The target is a SnoaL-like domain-containing protein from *Aspergillus*, and the binder is a 64-residue minibinder.

Target sequence: MAQREMPIEQTLLSKEDIHAIFKPLSDGDMATFFDNVADDVDWTVKGTFFQIAGHYTSKAELARAMSVLNTVWATPLKLVVTHILWDGSRAAVELKAEDTYCRNGLPFTNEYAWICRFNAENKIVELRAYMDTDFVTQAIAQNTQVD

Starting binder sequence: SRREELRAAARRVIEEILREHPGATRLEHANLVLERADELGITSGNDLFAFQPYAFEAIDELRQ

Folding the sequences together gives this model.
Amino acid sequence: MAQREMPIEQTLLSKEDIHAIFKPLSDGDMATFFDNVADDVDWTVKGTFFQIAGHYTSKAELARAMSVLNTVWATPLKLVVTHILWDGSRAAVELKAEDTYCRNGLPFTNEYAWICRFNAENKIVELRAYMDTDFVTQAIAQNTQVD
Amino acid sequence: SRREELRAAARRVIEEILREHPGATRLEHANLVLERADELGITSGNDLFAFQPYAFEAIDELRQ
């Protein structure tokens, strides 16, 4: 029985290319960043007790799961790349929230490490999202109280 | 462009939500956003990631 063909690993993708894929997040431009994410992405948000933690199998599913966070921020979420480790197959992209504020005035200064893989079209097809989940949980609690 | 369409749709949706639910909390208004997106056929990941920030910006602006 013939082996199913595996996606060809992108050997020409560089750290500079990965920086460019993530750069829109530093401007709060989620739409442009997610243009570089596959529609059927395998996106896991980590956190045993974290409200948003889960394994999402499409970009649409992820967008819906993250909607509560849009009620927390008063300004667009801006994520700046602070470091990239790239082994030619997977990237570990460290990110920090900058110039971002919650509705109650709390500076949103959360930090992340996203472990991702790309297809031959340089779209993200797999991502494991690690972060300070306690910070996000507290930010949600402080900013989504029912009147 | 599609993003300009989504921005305009987001504002119209929020104006409707606020008019139809004037006593609702911010969270209640926010929870209606995705239902209204579905009704307008705004269901792809690309569309949702463009639409949602516009809609939540409009909630903040228009609720005063």
């Amino acid at each position: 029985m013939a082996q199913r063909e595996m996606p060809i690993e992108q050997t020409l993708l560089s750290k500079e290319d990965i920086h460019a894929i993530f750069k829109p997040l530093s401007d709060g431009d989620m739409a442009t960043f997610f243009d570089n994410v596959a529609d059927d992405v395998d996106w896991t948000v980590k956190g045993t007790f974290f409200q948003i933690a889960g394994h999402y199998t499409s970009k649409a599913e992820l967008a819906r799961a993250m909607s509560v966070l849009n009620t927390v921020w008063a300004t667009p979420l801006k994520l700046v790349v602070t470091h990239i480790l790239w082994d030619g197959s997977r990237a570990a992209v460290e990110l920090k929230a900058e110039d971002t504020y919650c509705r109650n005035g709390l500076p949103f200064t959360n930090e992340y490490a996203w472990i991702c893989r790309f297809n031959a079209e340089n779209k993200i097809v797999e991502l494991r999202a690690y972060m300070d989940t306690d910070f996000v949980t507290q930010a949600i609690a402080q900013n989504t109280q029912v009147d | 462009s599609r993003r300009e369409e989504l921005r305009a749709a987001a504002r119209r949706v929020i104006e409707e939500i606020l008019r139809e639910h004037p006593g609702a909390t911010r969270l209640e208004h926010a929870n209606l956003v995705l239902e209204r997106a579905d009704e307008l056929g705004i269901t792809s990941g690309n569309d949702l990631f463009a639409f949602q920030p516009y809609a939540f910006e409009a909630i903040d602006e228009l609720r005063q």

Every structure and every outcome described here was computed rather than measured: complexes were modelled, and each variant was judged on its modelled interface.

## Variant 1: R3M + D60W

The first mutation replaced R3, on the binder's helix 1, which formed salt bridges with target D29 and D35, packed against A31 and hydrogen-bonded to T32. The second replaced D60, on helix 3, which formed a salt bridge with target R103. Together they were computed to be unfavorable. M3 kept only the A31 contact, while W60 lay against T71 and R103. Binder R26 gained a salt bridge with target D147 but lost its hydrogen bond to the backbone of T71. Probably the new packing did not repay the lost charge pairs. The starting design remained the current lead.

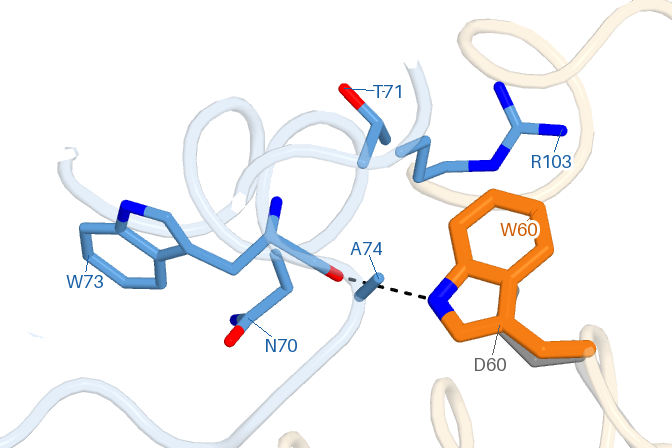
Close-up of D60W, with the old side chain in gray, the new one in orange and target residues N70, T71, W73, A74 and R103 in blue. Here and below, any dashes link polar atoms that lie close in one sampled model; the text follows the consensus of the predictions, so the two can differ.

## Variant 2: F49Y + D60F

F49, on helix 3, sat among target F34, K59, L62 and A63. It became tyrosine, while D60, the partner of target R103, became phenylalanine. This pair, too, was computed to be unfavorable. Y49 held on to F34, K59 and A63 but lost L62, and F60 packed against R103 without a salt bridge. One likely factor is that an uncharged ring cannot replace aspartate's charge beside an arginine. The lead was unchanged.

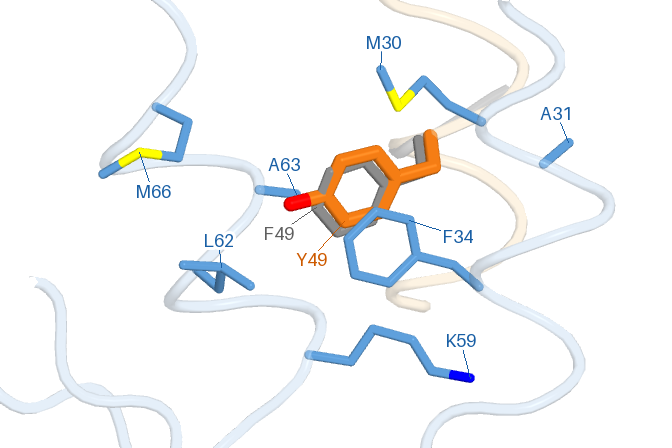
Close-up of F49Y beside target residues M30, A31, F34, K59, L62, A63 and M66.

## Variant 3: R3W + Q52M

Here R3, with its salt bridges to target D29 and D35, became tryptophan. Q52, on helix 3, became methionine; its side chain had hydrogen-bonded to the backbone of target A63 and to N70. The result was computed to be strongly unfavorable. W3 made no lasting contact with the target, and M52 merely packed on S67. Elsewhere, the backbone of binder L34 gained a hydrogen bond to R64, while F49 lost its contact with K59. Both mutations removed polar or charged side chains from polar partners, which plausibly explains the fall. The lead stood.

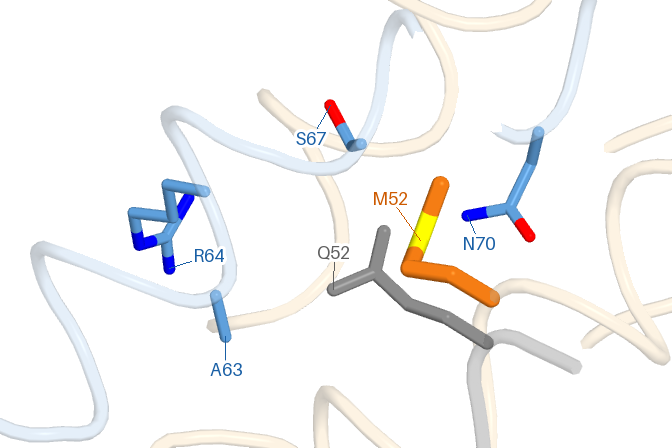
Close-up of Q52M beside target residues A63, R64, S67 and N70.

## Variant 4: R3H + L48E

R3 was mutated again, this time to histidine. L48, on helix 3, became glutamate; the leucine had packed against target A60, A63 and R64. The pair was computed to be strongly unfavorable, even though E48 formed a new salt bridge with R64. E48 kept A63 but lost A60, H3 kept only A31, and binder L34 lost its packing on R64. A charged side chain probably suits the alanine-lined part of this site poorly, whatever it gains from the arginine next door. The lead was kept.

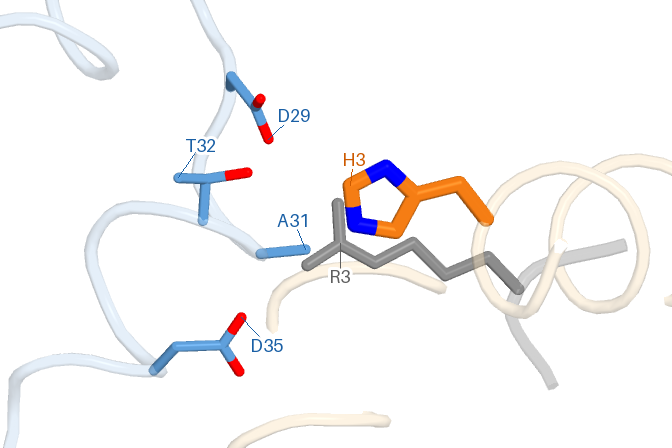
Close-up of R3H beside target residues D29, A31, T32 and D35.

## Variant 5: F49Y + F56L

F49Y returned, now with a mutation at F56, a helix 3 residue that packed on target N70 and T71. The combination was computed to be unfavorable. As before, Y49 lost L62 and kept F34, K59 and A63. L56 kept N70 but not T71. Binder L34 also lost R64, and Q52 lost its hydrogen bond to the backbone of A63. Tyrosine's added polar group may be a poor match for the greasy surroundings of F49, though the two mutations cannot be separated. The lead did not change.

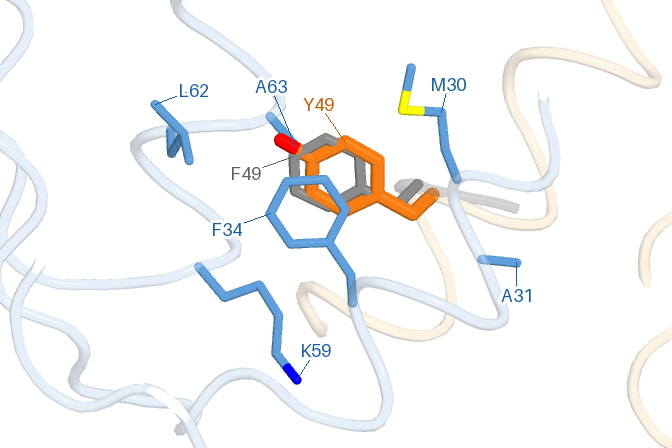
Close-up of F49Y beside target residues M30, A31, F34, K59, L62 and A63.

## Variant 6: N46Y + D60L

N46, near the start of helix 3, hydrogen-bonded to target K59 and was changed to tyrosine. D60, still paired with target R103, was changed to leucine. The computed outcome was unfavorable. Y46 packed on A31 and D35 and no longer hydrogen-bonded to K59; L60 packed on A74 and R103. R26 lost its hydrogen bond to the backbone of T71. Losing aspartate's charge opposite R103 is again a reasonable suspect. The lead carried on as it was.

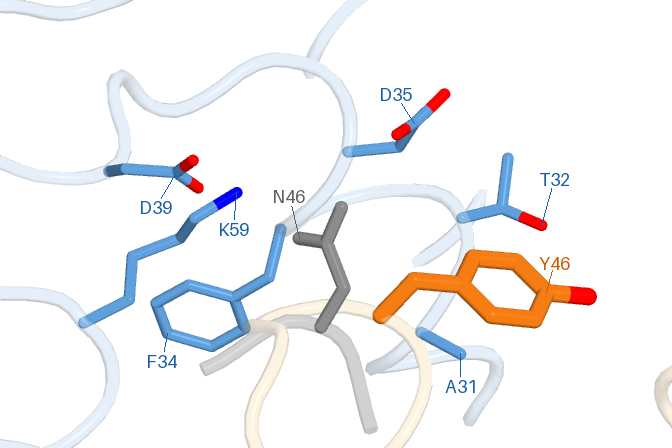
Close-up of N46Y beside target residues A31, T32, F34, D35, D39 and K59.

## Variant 7: L27I + D38H

Both mutations fell on helix 2. L27 only grazed target T144, whereas D38 formed a salt bridge with target R64. The change to isoleucine and histidine was computed to be strongly unfavorable. Neither new side chain could be placed reliably in the model, so its contacts say little. Histidine lacks aspartate's negative charge, which may have cost the pairing with R64. The lead was retained.

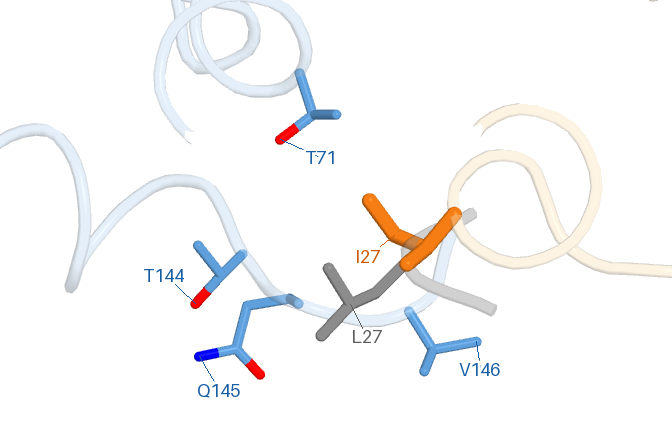
Close-up of L27I beside target residues T71, T144, Q145 and V146.

## Variant 8: H29Q + S44D

H29, on helix 2, had no lasting contact with the target, and S44, in the loop before helix 3, only brushed A60. They became glutamine and aspartate. This variant was computed to be favorable, and both mutations were carried forward in a new current lead. The contacts do not explain it. Q29 still touched nothing steadily, D44 sat near target D39, which has the same charge, and R26 lost its hydrogen bond to the backbone of T71.

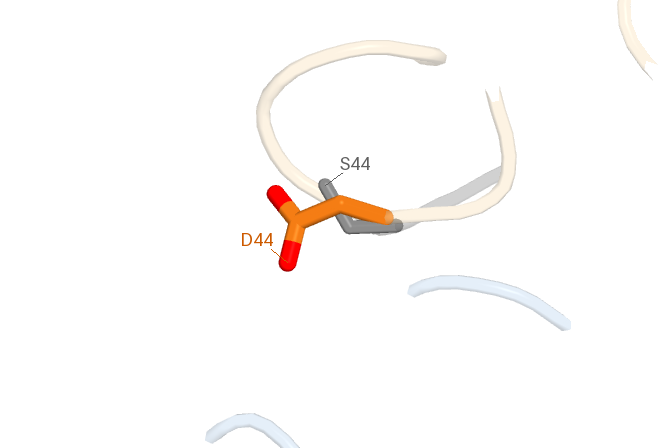
Close-up of S44D, with no target residue near enough to be drawn.

## Variant 9: D60W + R63N

With Q29 and D44 in place, D60W was tried again, now beside a mutation at R63. That arginine, near the end of helix 3, packed on target D147, while D60 still formed its salt bridge with R103. The pair was computed to be strongly unfavorable. W60 packed on R103, N63 had no steady partner, and R26 lost its own packing on R103. Removing aspartate's charge probably weakened the match to R103, but the share owed to R63N is unknown. The lead stayed put.

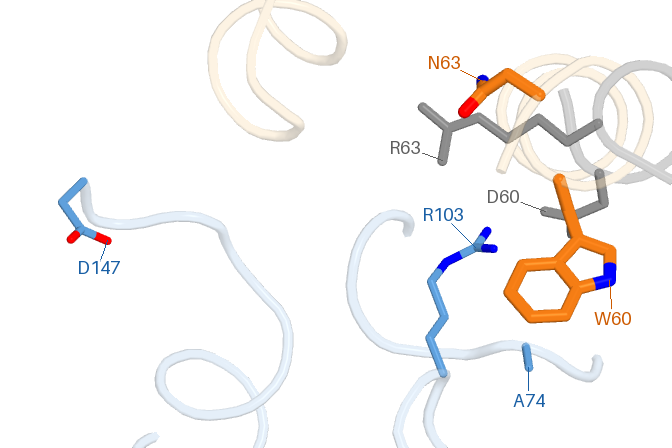
Close-up of D60W and R63N beside target residues A74, R103 and D147.

## Variant 10: N46Q + Q52N

In the current lead, N46 hydrogen-bonded to target D35 and K59, while Q52 hydrogen-bonded to the backbone of A63 and packed on S67. The two mutations lengthened one side chain and shortened the other. They were computed to be unfavorable. Q46 kept both of its bonds, added others to the backbone of A31 and D35, and packed on D35. N52, by contrast, only skimmed A63, S67 and N70. Asparagine is shorter than glutamine, which may be why it lost its hold there. The lead was not replaced.

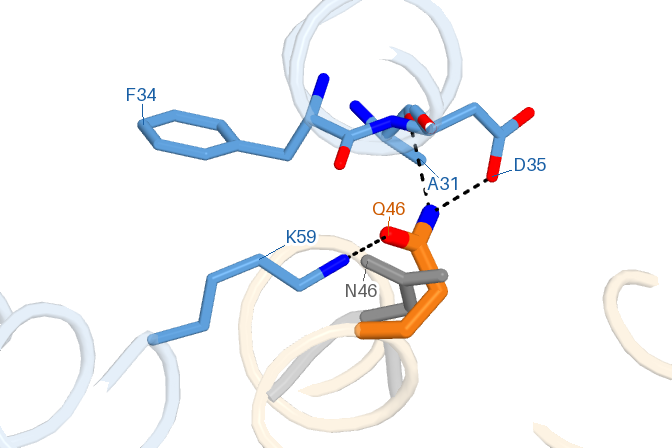
Close-up of N46Q beside target residues A31, F34, D35 and K59.

## Variant 11: N46H + F56T

N46, bonded to target D35 and K59, became histidine, and F56, packed on N70 and T71, became threonine. This was computed to be strongly unfavorable. H46 kept its hydrogen bond to D35 but lost the one to K59, and T56 barely met N70 and R103. Threonine is much smaller than phenylalanine and has no ring, so it probably left much of that contact surface uncovered. The lead was kept.

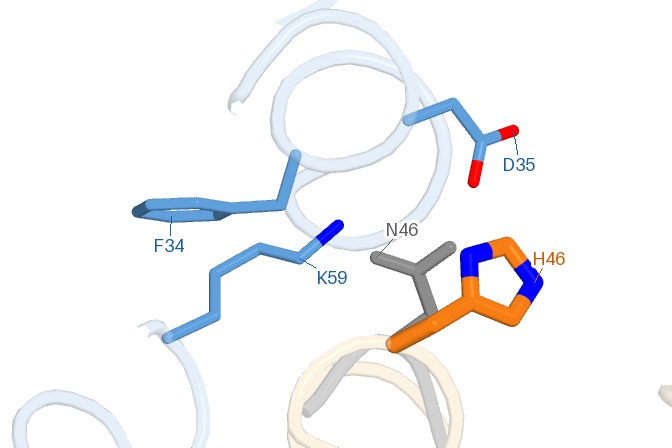
Close-up of N46H beside target residues F34, D35 and K59.

## Variant 12: L27A + L34I

Two helix 2 leucines were changed: L27, which packed on target V68, and L34, which packed on R64 and S67. The outcome was computed to be strongly unfavorable. A27 made only passing contact with T71 and T144, while I34 kept S67 and lost R64. The likeliest reason is lost greasy surface, most plainly where alanine replaced leucine. The lead held.

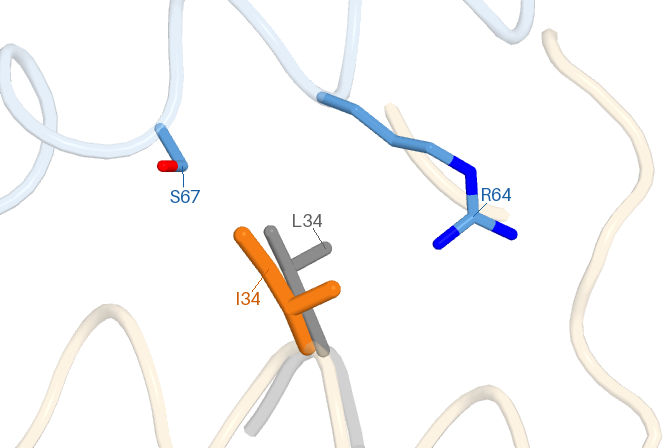
Close-up of L34I beside target residues R64 and S67.

## Variant 13: N46S + R63Q

N46, hydrogen-bonded to target D35 and K59, became serine, and R63, packed on D147, became glutamine. The pair was computed to be favorable, so S46 and Q63 joined Q29 and D44 in a new current lead. S46 kept the bond to K59 but not the one to D35, and Q63 made no steady contact. R26 gained a hydrogen bond to the backbone of N70 and L27 gained packing on T71, while F56 lost T71. With contacts both won and lost, the model gives no clear reason for the gain.

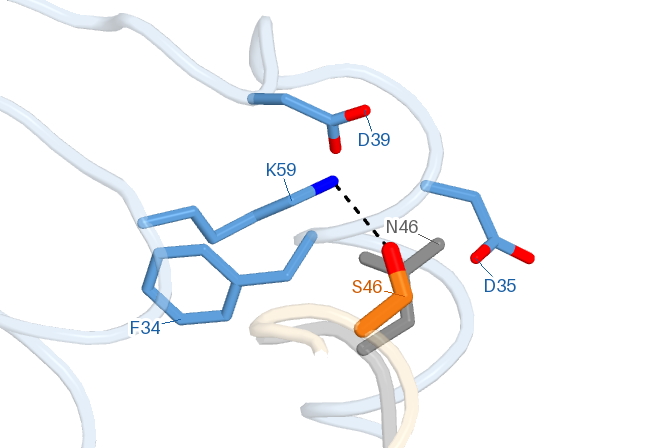
Close-up of N46S beside target residues F34, D35, D39 and K59.

## Variant 14: L48M + F49L

These neighbors on helix 3 faced the same greasy patch: L48 against target A60, A63 and R64, and F49 against F34, K59, L62 and A63. Their replacement was computed to be strongly unfavorable. M48 kept all three partners, but L49 kept only F34 and A63. Gains by R26, F56 and D60 elsewhere did not rescue the variant, and L27 lost T71. Leucine, smaller than phenylalanine and not aromatic, probably filled the F49 site less well. The lead was unchanged.

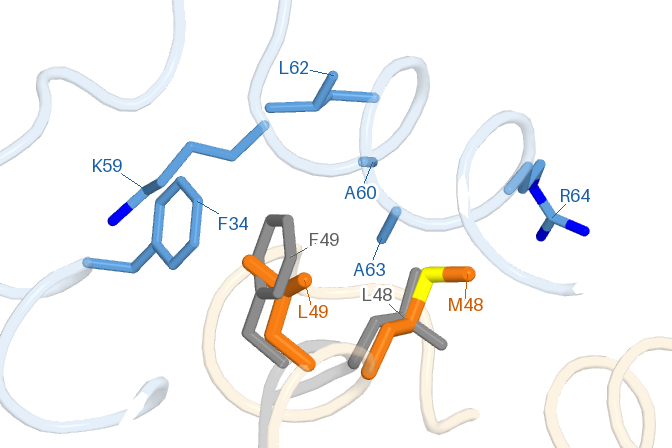
Close-up of L48M and F49L beside target residues F34, K59, A60, L62, A63 and R64.

## Variant 15: A30F + L48I

A30, on helix 2, only just touched target S67 and became phenylalanine; L48 became isoleucine. Computation rated the pair strongly unfavorable. F30 packed on S67, V68 and T71, yet L27 lost T71, L34 lost S67 and F49 lost K59. I48 kept A60 and A63 but lost R64. The bulky ring at position 30 may have crowded out its neighbors' contacts. The lead remained.

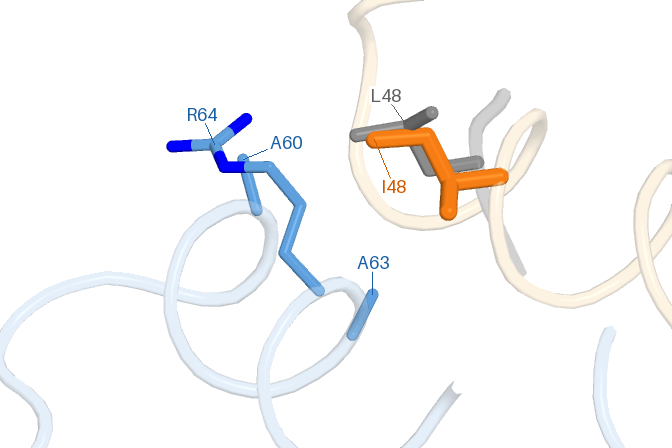
Close-up of L48I beside target residues A60, A63 and R64.

## Variant 16: R26W + L34P

R26, on helix 2, hydrogen-bonded to the backbone of target N70 and packed on T71 and R103, despite sharing R103's positive charge. It became tryptophan, and L34, packed on R64 and S67, became proline. The result was computed to be strongly unfavorable. W26 kept its packing but lost the hydrogen bond, and P34 scarcely reached S67. Proline is poorly suited to the middle of a helix, a probable handicap here. The lead was retained.

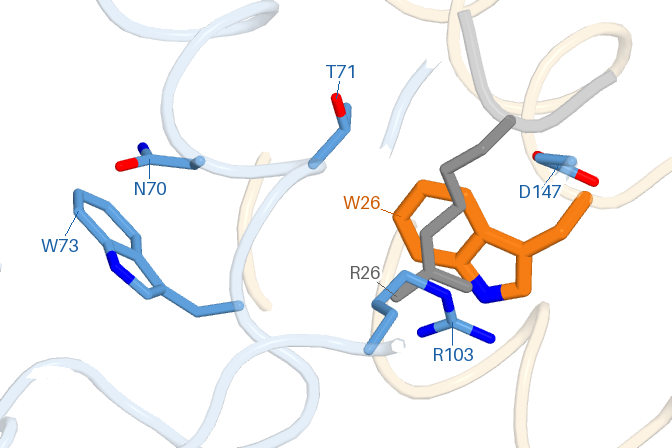
Close-up of R26W beside target residues N70, T71, W73, R103 and D147.

## Variant 17: R26S + F49E

R26 was changed to serine, and F49, in its pocket of F34, K59, L62 and A63, to glutamate. This was computed to be strongly unfavorable, although S26 and its neighbors T25 and L27 gained hydrogen bonds with Q145. E49 kept F34 and A63 but lost K59 and L62, and both R3 and L27 lost packing. A negative charge is probably ill at ease in so greasy a site. The lead stood.

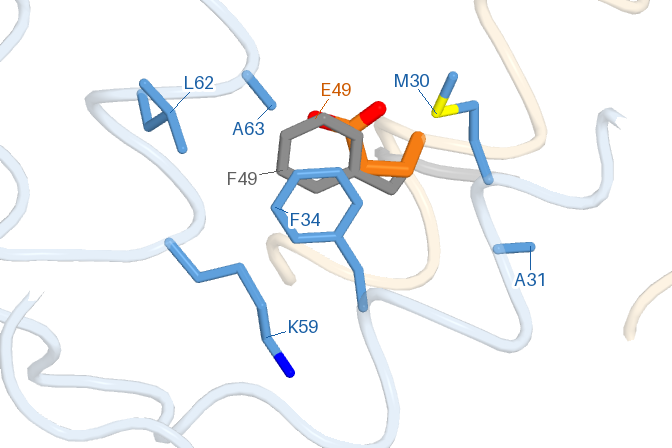
Close-up of F49E beside target residues M30, A31, F34, K59, L62 and A63.

## Variant 18: R26W + F49W

Both positions now received tryptophan, replacing the R26 that bonded to the backbone of N70 and the F49 that packed on F34, K59, L62 and A63. The pair was computed to be strongly unfavorable. W49 kept every partner of F49 and added M66 and a hydrogen bond to the backbone of K59. W26, however, kept only R103, and L48 lost R64. Tryptophan's bulk at position 26 did not make up for arginine's polar contact, which may be part of the cause. The lead was not displaced.

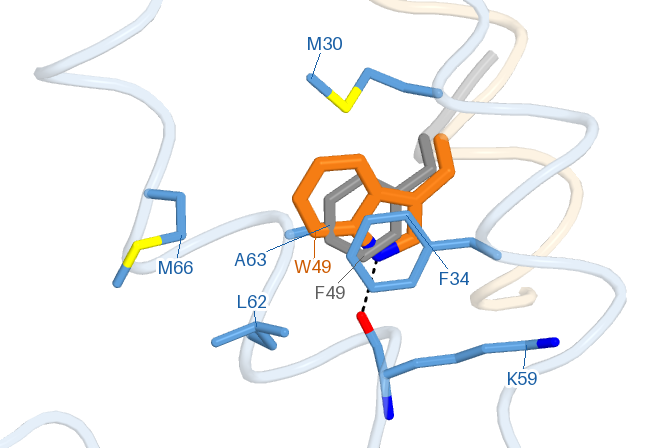
Close-up of F49W beside target residues M30, F34, K59, L62, A63 and M66.

## The final design

The best design overall was the lead set by variant 13, which carries H29Q, S44D, N46S and R63Q. Relative to the starting design it was computed to be strongly favorable, and its interface was modelled with confidence.

Final binder sequence: SRREELRAAARRVIEEILREHPGATRLEQANLVLERADELGITDGSDLFAFQPYAFEAIDELQQ

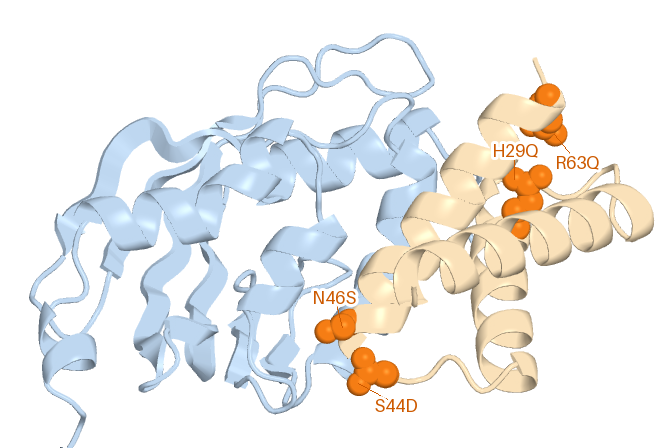
The whole final complex, with the target in pale blue, the binder in pale orange and the side chains that differ from the start as orange spheres.

## What this target wants from a binder

The predictions favor a greasy core on helix 3. Position 49 wants phenylalanine: tyrosine, leucine, glutamate and tryptophan all appeared in unfavorable variants, even when tryptophan added contacts. Position 48 wants leucine, and position 56 a full aromatic ring. On helix 2, leucine is favored at 27 and 34, and a small residue at 30.

Around that core, the predictions favor matched charge and polarity. R3 suits the acidic D29 and D35, D38 suits R64, and Q52 has the length to reach the backbone of A63. R26 is worth keeping for its backbone hydrogen bond and packing, despite the nearby R103. Aspartate was the best choice tested at 60, although its salt bridge with R103 is absent from the final model. At 46, a small polar side chain that can hydrogen-bond to K59 looks best.

The things to avoid are charge in the greasy core, uncharged replacements for the salt-bridging residues, and bulk added simply to gain contacts. Several variants gained contacts and still fared worse. Because every variant paired two mutations, none of these preferences was isolated, and the benefits of H29Q + S44D and N46S + R63Q belong to the pairs.